The surface this nanobody covers on its target, a Trm112 family protein from the Terrabacteria group, is built from a short helical stretch and the loops beside it. It is largely hydrophobic, with acidic side chains around the edges.

Target sequence: MANPDNSQASSIIPDDFLAMLRCVNDEHSRDDGVLRVSGKMLVCTVCGYGYKVEDGIPNMLWDEAIPPNGETVDTAS

Starting nanobody: EVQLVESGGGLVQAGGSLRLSCAASGFWSSIPMLYWYRQAPGKEREWVAAIDDDGTTAYADSVKGRFTISRDNSKNTVYLQMNSLKPEDTAVYYCNVLRKYGSYKFQIYWGQGTQVTVSS

Folding the sequences together gives this model.
């Protein structure tokens, strides 16, 4: 029996806020860049880039985005 | 220099209304997406509302039906109309913008905050 439970998704950010956010990677359409919660990050469902959430505030700076292999893109803020 | 300037905070009795403004001063072609956050004494900052450049809006559950976010693109200003205010709405309210100014070039802007105090 399939278990479609996504109970973890709203723990770090409200669902309605998450739905407004879009991945900032220019390699794909912004509208396609839907984000999902993965641990303490928001992860793009298209390119896999991650954006940290600290104290309920998503960090959407590309220079601080985390590529799918865990490396940071840039330390400039 | 580009800045966000908040105004409209103050002291109001429960059940009252206030209208906050967040005006982008300096060079802006348009405000992309603007977020309102608030931080009450002894609490973590929390998101309140957002509006994007298409006019799509979203609200935290705690303010839905009472707060309305809107924008005036001719003035590069975003408003937060706060009705039916409660003492738990007491907080410093901040506006925040993520601006894209080029390919992979972004900058975060925060306002200095405006105090809203709701007395019982």
């Amino acid at each position: 029996m399939a278990n479609p439970d996504n109970s973890q998704a709203s723990s770090i950010i409200p669902d309605d806020f998450l739905a407004m956010l879009r991945c900032v990677n220019d390699e794909h359409s912004r509208d396609d860049g839907v984000l999902r919660v993965s641990g303490k990050m928001l992860v793009c469902t298209v390119c896999g880039y991650g954006y940290k959430v600290e104290d309920g505030i998503p960090n959407m700076l590309w220079d601080e985005a985390i590529p799918p292999n865990g490396e940071t893109v840039d330390t400039a803020s | 220099e580009v800045q966000l300037v908040e105004s409209g905070g103050g002291l109001v009795q429960a059940g009252g209304s206030l209208r906050l403004s967040c005006a982008a001063s300096g060079f802006w072609s348009s405000i992309p997406m603007l977020y309102w956050y608030r931080q009450a004494p002894g609490k973590e900052r929390e998101w309140v509302a957002a509006i994007d450049d298409d006019g799509t809006t979203a609200y935290a559950d705690s303010v839905k039906g009472r707060f309305t976010i809107s924008r005036d693109n001719s003035k590069n200003t975003v408003y937060l109309q706060m009705n039916s205010l409660k003492p738990e709405d007491t907080a410093v309210y901040y506006c925040n913008v993520l601006r894209k100014y080029g390919s992979y070039k972004f900058q975060i802007y925060w306002g200095q905050g405006t105090q809203v105090t709701v007395s019982s």

All the structures here are predicted, and every verdict on binding is computed from them rather than measured. Nanobody residues are numbered sequentially along the chain, without an antibody numbering scheme.

In the starting model, the framework does much of the work. Binder Y37, R45, W47 and W110 together cover target P14, D16, F17 and I57, while binder K64 pairs with target D16. CDR1 and CDR2 gather around target M20. CDR3 lies against target V24, M60, L61 and W62 and reaches the acidic loop at D26 and E27. Each design is made from the best one so far, the parent sequence.

The short version for F106N, in CDR3: likely no change in binding. The phenylalanine rests against target V24, whereas the asparagine finds no stable partner. The pose shifts, with binder K100 losing its salt bridge to target D26, binder Y104 letting go of target N25, and binder M33 picking up target L21. The contacts do not explain why this comes out even. The parent sequence stays.

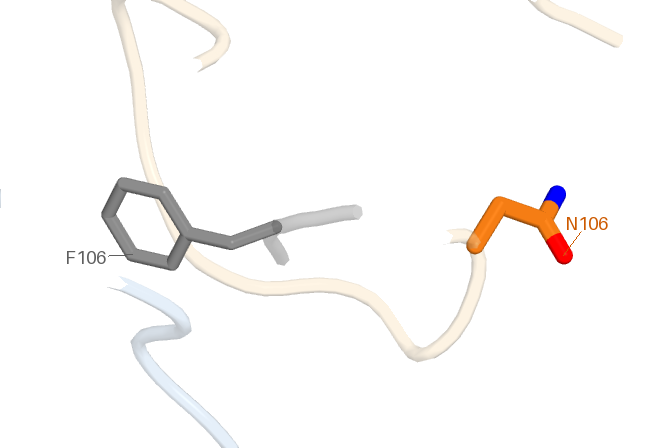
F106N with the old binder laid onto the new pose, the old side chain gray and the new one orange; target residues, blue in other close-ups, are too distant to be drawn. In every panel, a dashed line is a polar contact in that particular model; some don't hold up in repeat predictions, and the text doesn't count them.

So, T57V with F106L versus the parent sequence: the variant is predicted to bind more weakly. In the parent, binder T57 only grazes target M20, and F106 sits on target V24. The variant cannot be placed reliably on the target, so there are no new contacts to read and no way to divide the blame. Neither edit is kept.

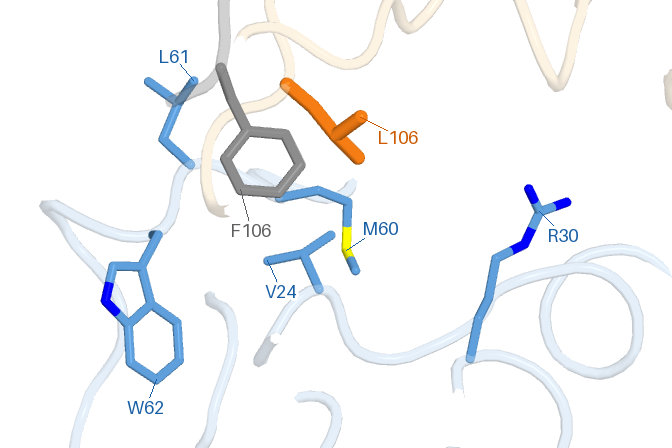
F106L with target V24, R30, M60, L61 and W62.

Predicted affinity for the design carrying P32D and Y104R goes up. The CDR1 proline has no lasting contact, but the aspartate forms a salt bridge with target R30. In CDR3, the arginine trades the tyrosine's hydrogen bonds to the target's N25–E27 loop for salt bridges with D26 and E27, while still lying against target W62. Both edits put a charge opposite a complementary one, so either could be responsible. Both enter the parent sequence.

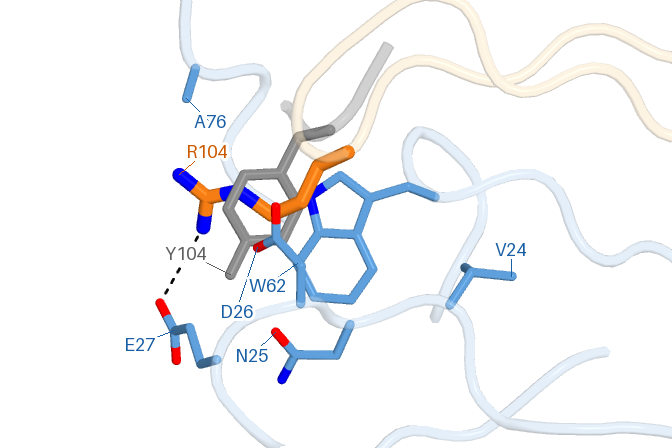
Y104R with target V24, N25, D26, E27 and W62.

The short version for M33E with Y59S: likely worse binding. The glutamate makes a salt bridge to target R30, but the methionine's contact with target M20 is gone. Binder position 59 just brushes target D16 with either side chain. An ion pair may be poor compensation for lost hydrophobic packing, although removing the tyrosine could also matter within the nanobody. Both edits are dropped.

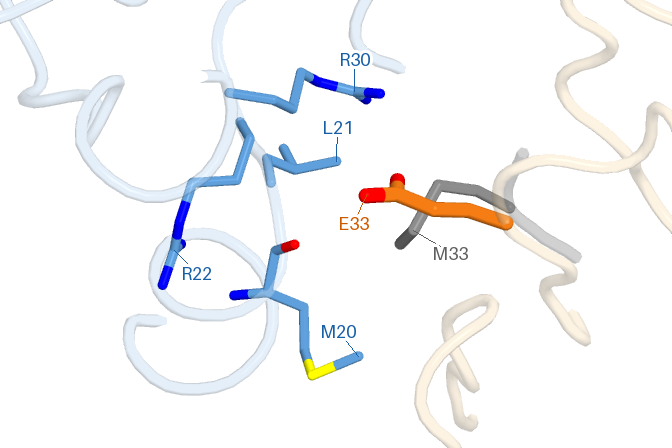
M33E with target M20, L21, R22 and R30.

So, F106L alone versus the parent sequence: weaker binding is expected. The phenylalanine here spans target V24 and L61, and the leucine reaches only V24. Nearby packing rearranges, as target L21 passes from binder Y35 to M33 and binder A50 meets target F17 and M20. Being hydrophobic is apparently not enough at 106, and the edit is set aside.

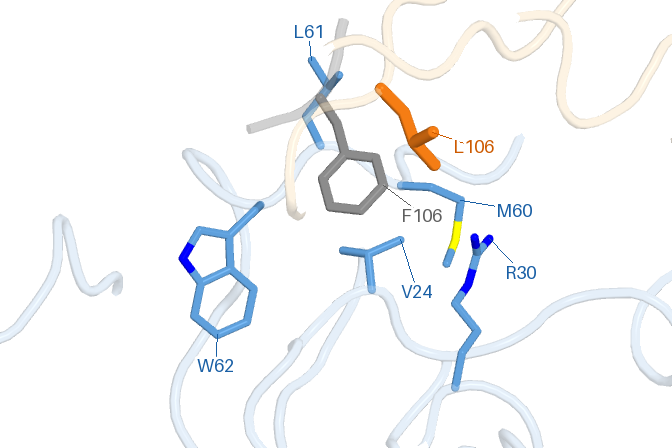
F106L beside target V24, R30, M60, L61 and W62.

With T56R and the reversion R104Y, predicted affinity goes up. The CDR2 arginine keeps the threonine's contact with target M20 and adds a salt bridge to target D31, despite coming near the like charge of target R22. The restored tyrosine gives up the salt bridges to target D26 and E27, hydrogen bonding instead to their backbone and to N25. Neither edit is isolated, but arginine at 104 is evidently dispensable in this combination. The parent sequence now differs from the start by P32D and T56R.

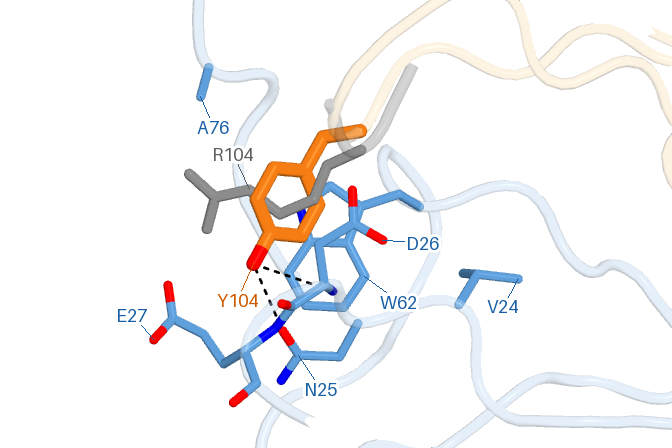
R104Y with target V24, N25, D26, E27 and W62.

For Y104K, the short version is likely no change. The lysine lies along target D26, E27 and W62 and pairs with E27, replacing the tyrosine's hydrogen bonds. Meanwhile binder K100 loses its bridge to target D26, and binder F106 comes off target W62. The new ion pair may simply offset those losses. The parent keeps its tyrosine.

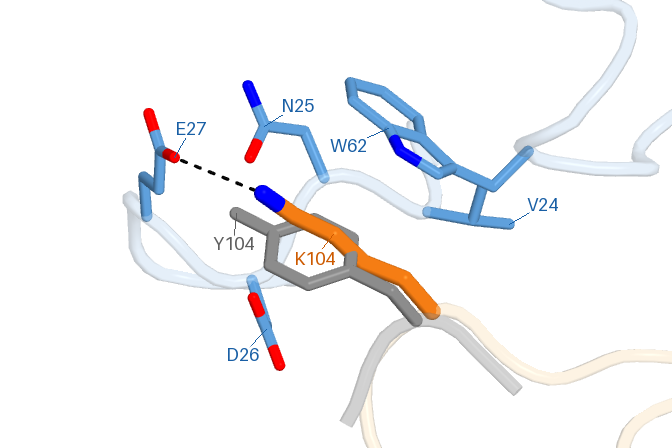
Y104K with target V24, N25, D26, E27 and W62.

So, L98A versus the parent sequence: the variant is predicted to bind far more weakly. This CDR3 leucine presses against target M60, and with alanine there is no trustworthy model of the complex. That suggests the leucine is a hydrophobic anchor that a methyl group cannot replace, though it may also support the shape of CDR3. L98 stays.

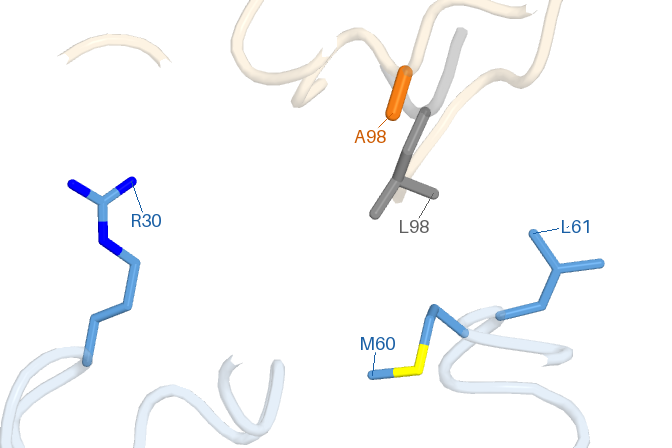
L98A with target R30, M60 and L61.

Predicted affinity for Y104R combined with F106Y goes down. The arginine again forms salt bridges with target D26 and E27 in place of the tyrosine's hydrogen bonds. At 106, the phenylalanine touches target V24 and W62, while the new tyrosine holds only V24. Since a basic residue at 104 has been tolerated before, the added hydroxyl at 106 is a reasonable suspect, but this design cannot separate the two. Neither is carried forward.

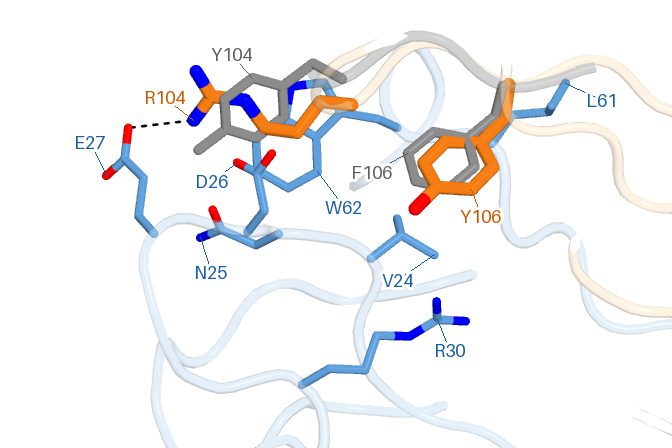
Y104R and F106Y with target V24, N25, D26, E27, L61 and W62.

The short version for F106N on the present parent sequence: likely better binding. The ring's contacts with target V24 and W62 give way to hydrogen bonds with the backbone of target M60 and W62, and the asparagine also nestles against L61. A small amide is well suited to exposed peptide groups along a loop. Elsewhere, binder D53 gains a salt bridge to target R30, while the hydrogen bonding at target D26 rearranges for binder Y104 and is lost for S103.

The same edit made no difference in the starting design, where the pose shifted and the asparagine had no partner. Binder D32 and R56 are now present, and one or both may favor a pose in which it can reach the backbone. F106N joins the parent sequence.

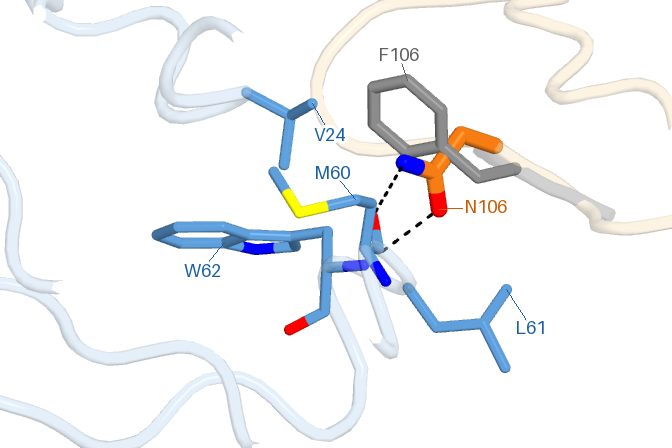
F106N with target V24, M60, L61 and W62.

So, M33Y against the parent sequence: the modelled binding is weaker. The tyrosine retains the methionine's contact with target M20, adds L21, and hydrogen bonds to the backbone of target M20 and R22. Binder R56, however, loses its hold on M20 as binder A50 gains one. The rigid ring may crowd a spot that suits a flexible chain, but the contacts alone do not account for the decline. M33 is retained.

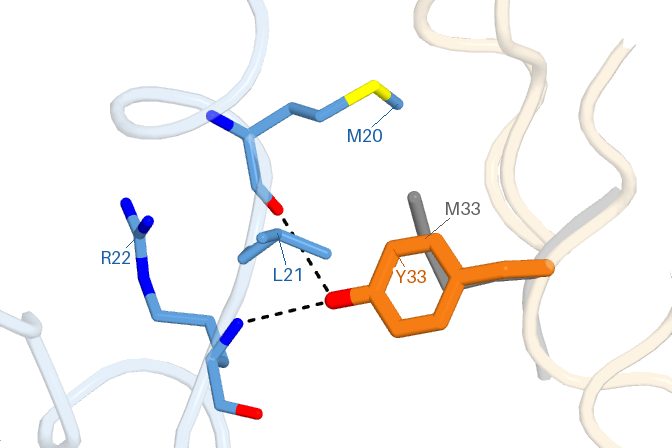
M33Y with target M20, L21 and R22.

Predicted affinity for S103K goes down sharply. A lysine beside an acidic loop sounds attractive, yet like the serine it only skims target D26. Binder K100 loses its salt bridge to that aspartate, and binder Y35 and Y37 come away from target L21 and F17, respectively. New contacts, including a bridge from binder R45 to target D55, do not compensate. The damage seems to come indirectly, through how the whole nanobody sits, and the serine stays.

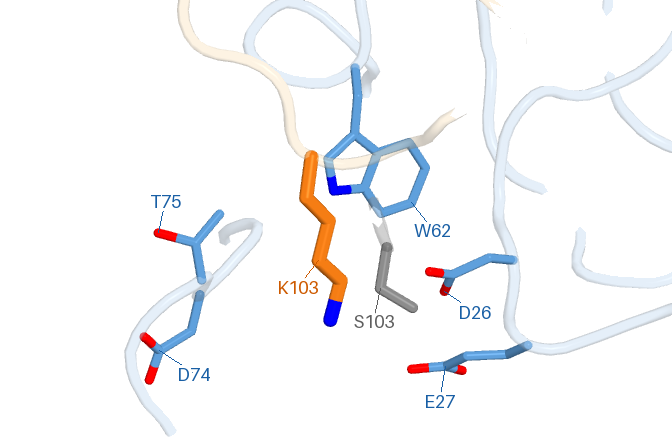
S103K, with the old binder laid onto the new pose, near target D26, E27 and W62.

The short version for D32T: likely better binding. The aspartate's salt bridge with target R30 disappears, and the threonine makes only glancing contact there, so the contacts offer no direct explanation. One possibility is that, with binder D53 already engaging R30, another carboxylate nearby is redundant and costly to desolvate. T32 goes into the parent sequence.

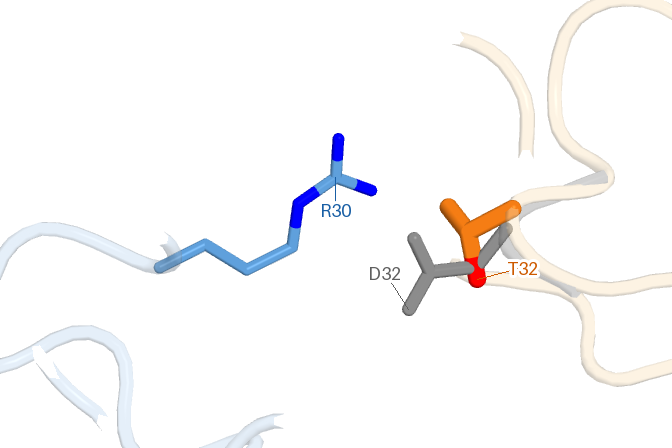
D32T with target R30.

So, Y104S versus the parent sequence: the variant is expected to bind more weakly. Serine keeps a backbone hydrogen bond to target D26, adds one to W62 and still touches that tryptophan. It loses the ring's packing against target N25 and D26 and the hydrogen bond to the E27 backbone. Given that lysine did about as well as tyrosine, reach along this loop probably matters more than aromaticity. Y104 remains.

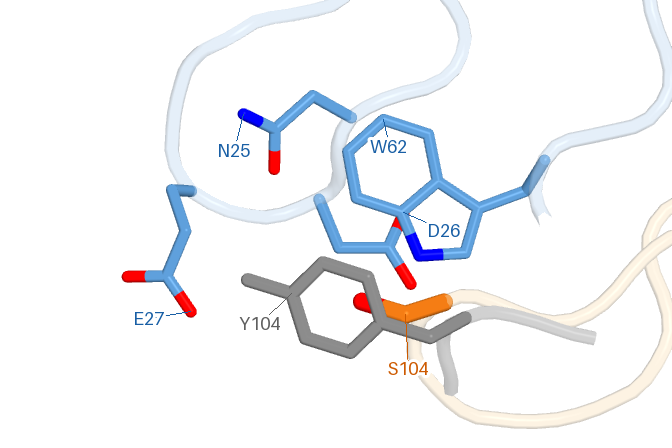
Y104S with target N25, D26, E27 and W62.

For A50F with K100L, predicted affinity falls a long way. The alanine scarcely reaches target M20, whereas the phenylalanine sits against it, and binder M33 and D52 lose their contacts there. The leucine touches target V24 but gives up the lysine's salt bridge with D26. Binder Y104 also loses its bond to the target E27 backbone, although binder R56 regains target D31. Crowding at M20 and the missing charge are both plausible causes, and neither edit is kept.

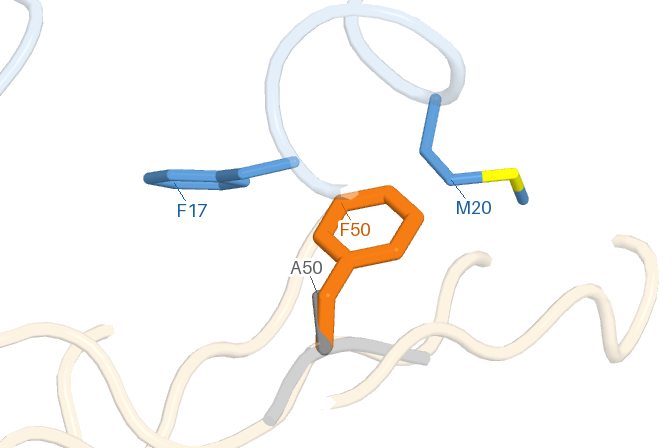
A50F with target F17 and M20.

The short version for A58G: likely no change in binding. The CDR2 alanine touches target D16 and M20, while glycine is left with a marginal contact to M20. That methyl group seems to contribute little, and the parent sequence stands.

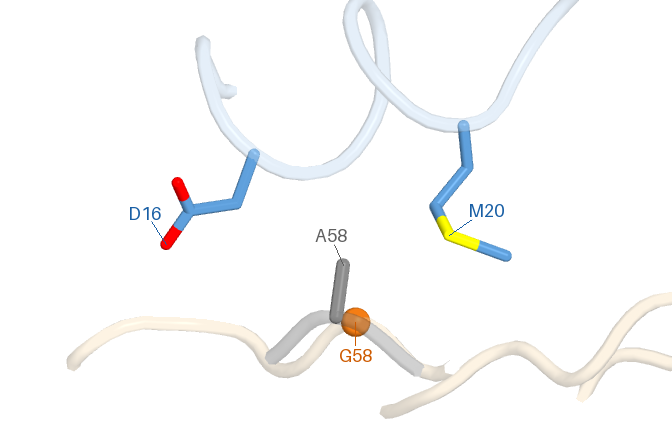
A58G with target D16 and M20.

The best design overall is the one produced by D32T. Relative to the start it carries P32T, T56R and F106N, and it is predicted to bind far better, with a confidently modelled interface.

Final nanobody: EVQLVESGGGLVQAGGSLRLSCAASGFWSSITMLYWYRQAPGKEREWVAAIDDDGRTAYADSVKGRFTISRDNSKNTVYLQMNSLKPEDTAVYYCNVLRKYGSYKNQIYWGQGTQVTVSS

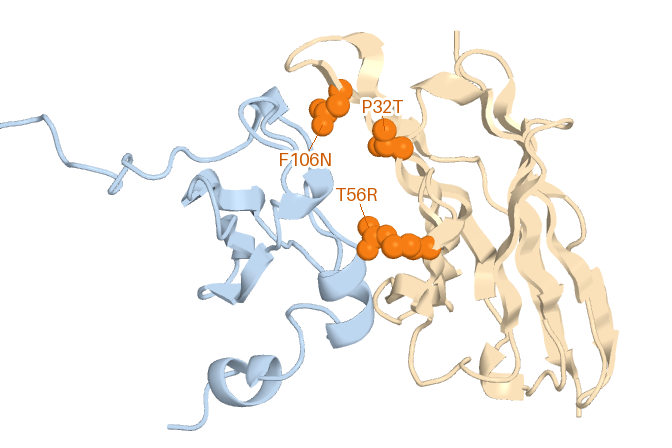
The whole final complex, with the target pale blue, the binder pale orange and the side chains that differ from the start as orange spheres.

What the predictions favor against this target is a hydrophobic footing with well-placed polar groups around it. Binder Y35, Y37, R45, W47 and W110 cover the patch around target F17, L21 and I57, binder I108 meets target L61, and binder K64 pairs with target D16, though none of these is tested by an edit. Target M60 wants a substantial aliphatic partner such as binder L98. Around target M20, the favored arrangement has a flexible methionine at binder 33, a small residue at 50 and arginine at 56, with the last two supported only by paired edits. Binder D53 and D54 satisfy target R30, and in that setting threonine is preferred to aspartate at 32.

In CDR3, the predictions favor keeping K100 opposite target D26, a long side chain with a polar end at 104, and asparagine at 106 when the pose lets it reach the backbone of target M60 and W62. They argue against shortening binder 98 or 104, and against tyrosine at 33, leucine at 106 or lysine at 103. An extra salt bridge or hydrogen bond is no guarantee of better predicted binding, so judge each one alongside the contacts it displaces.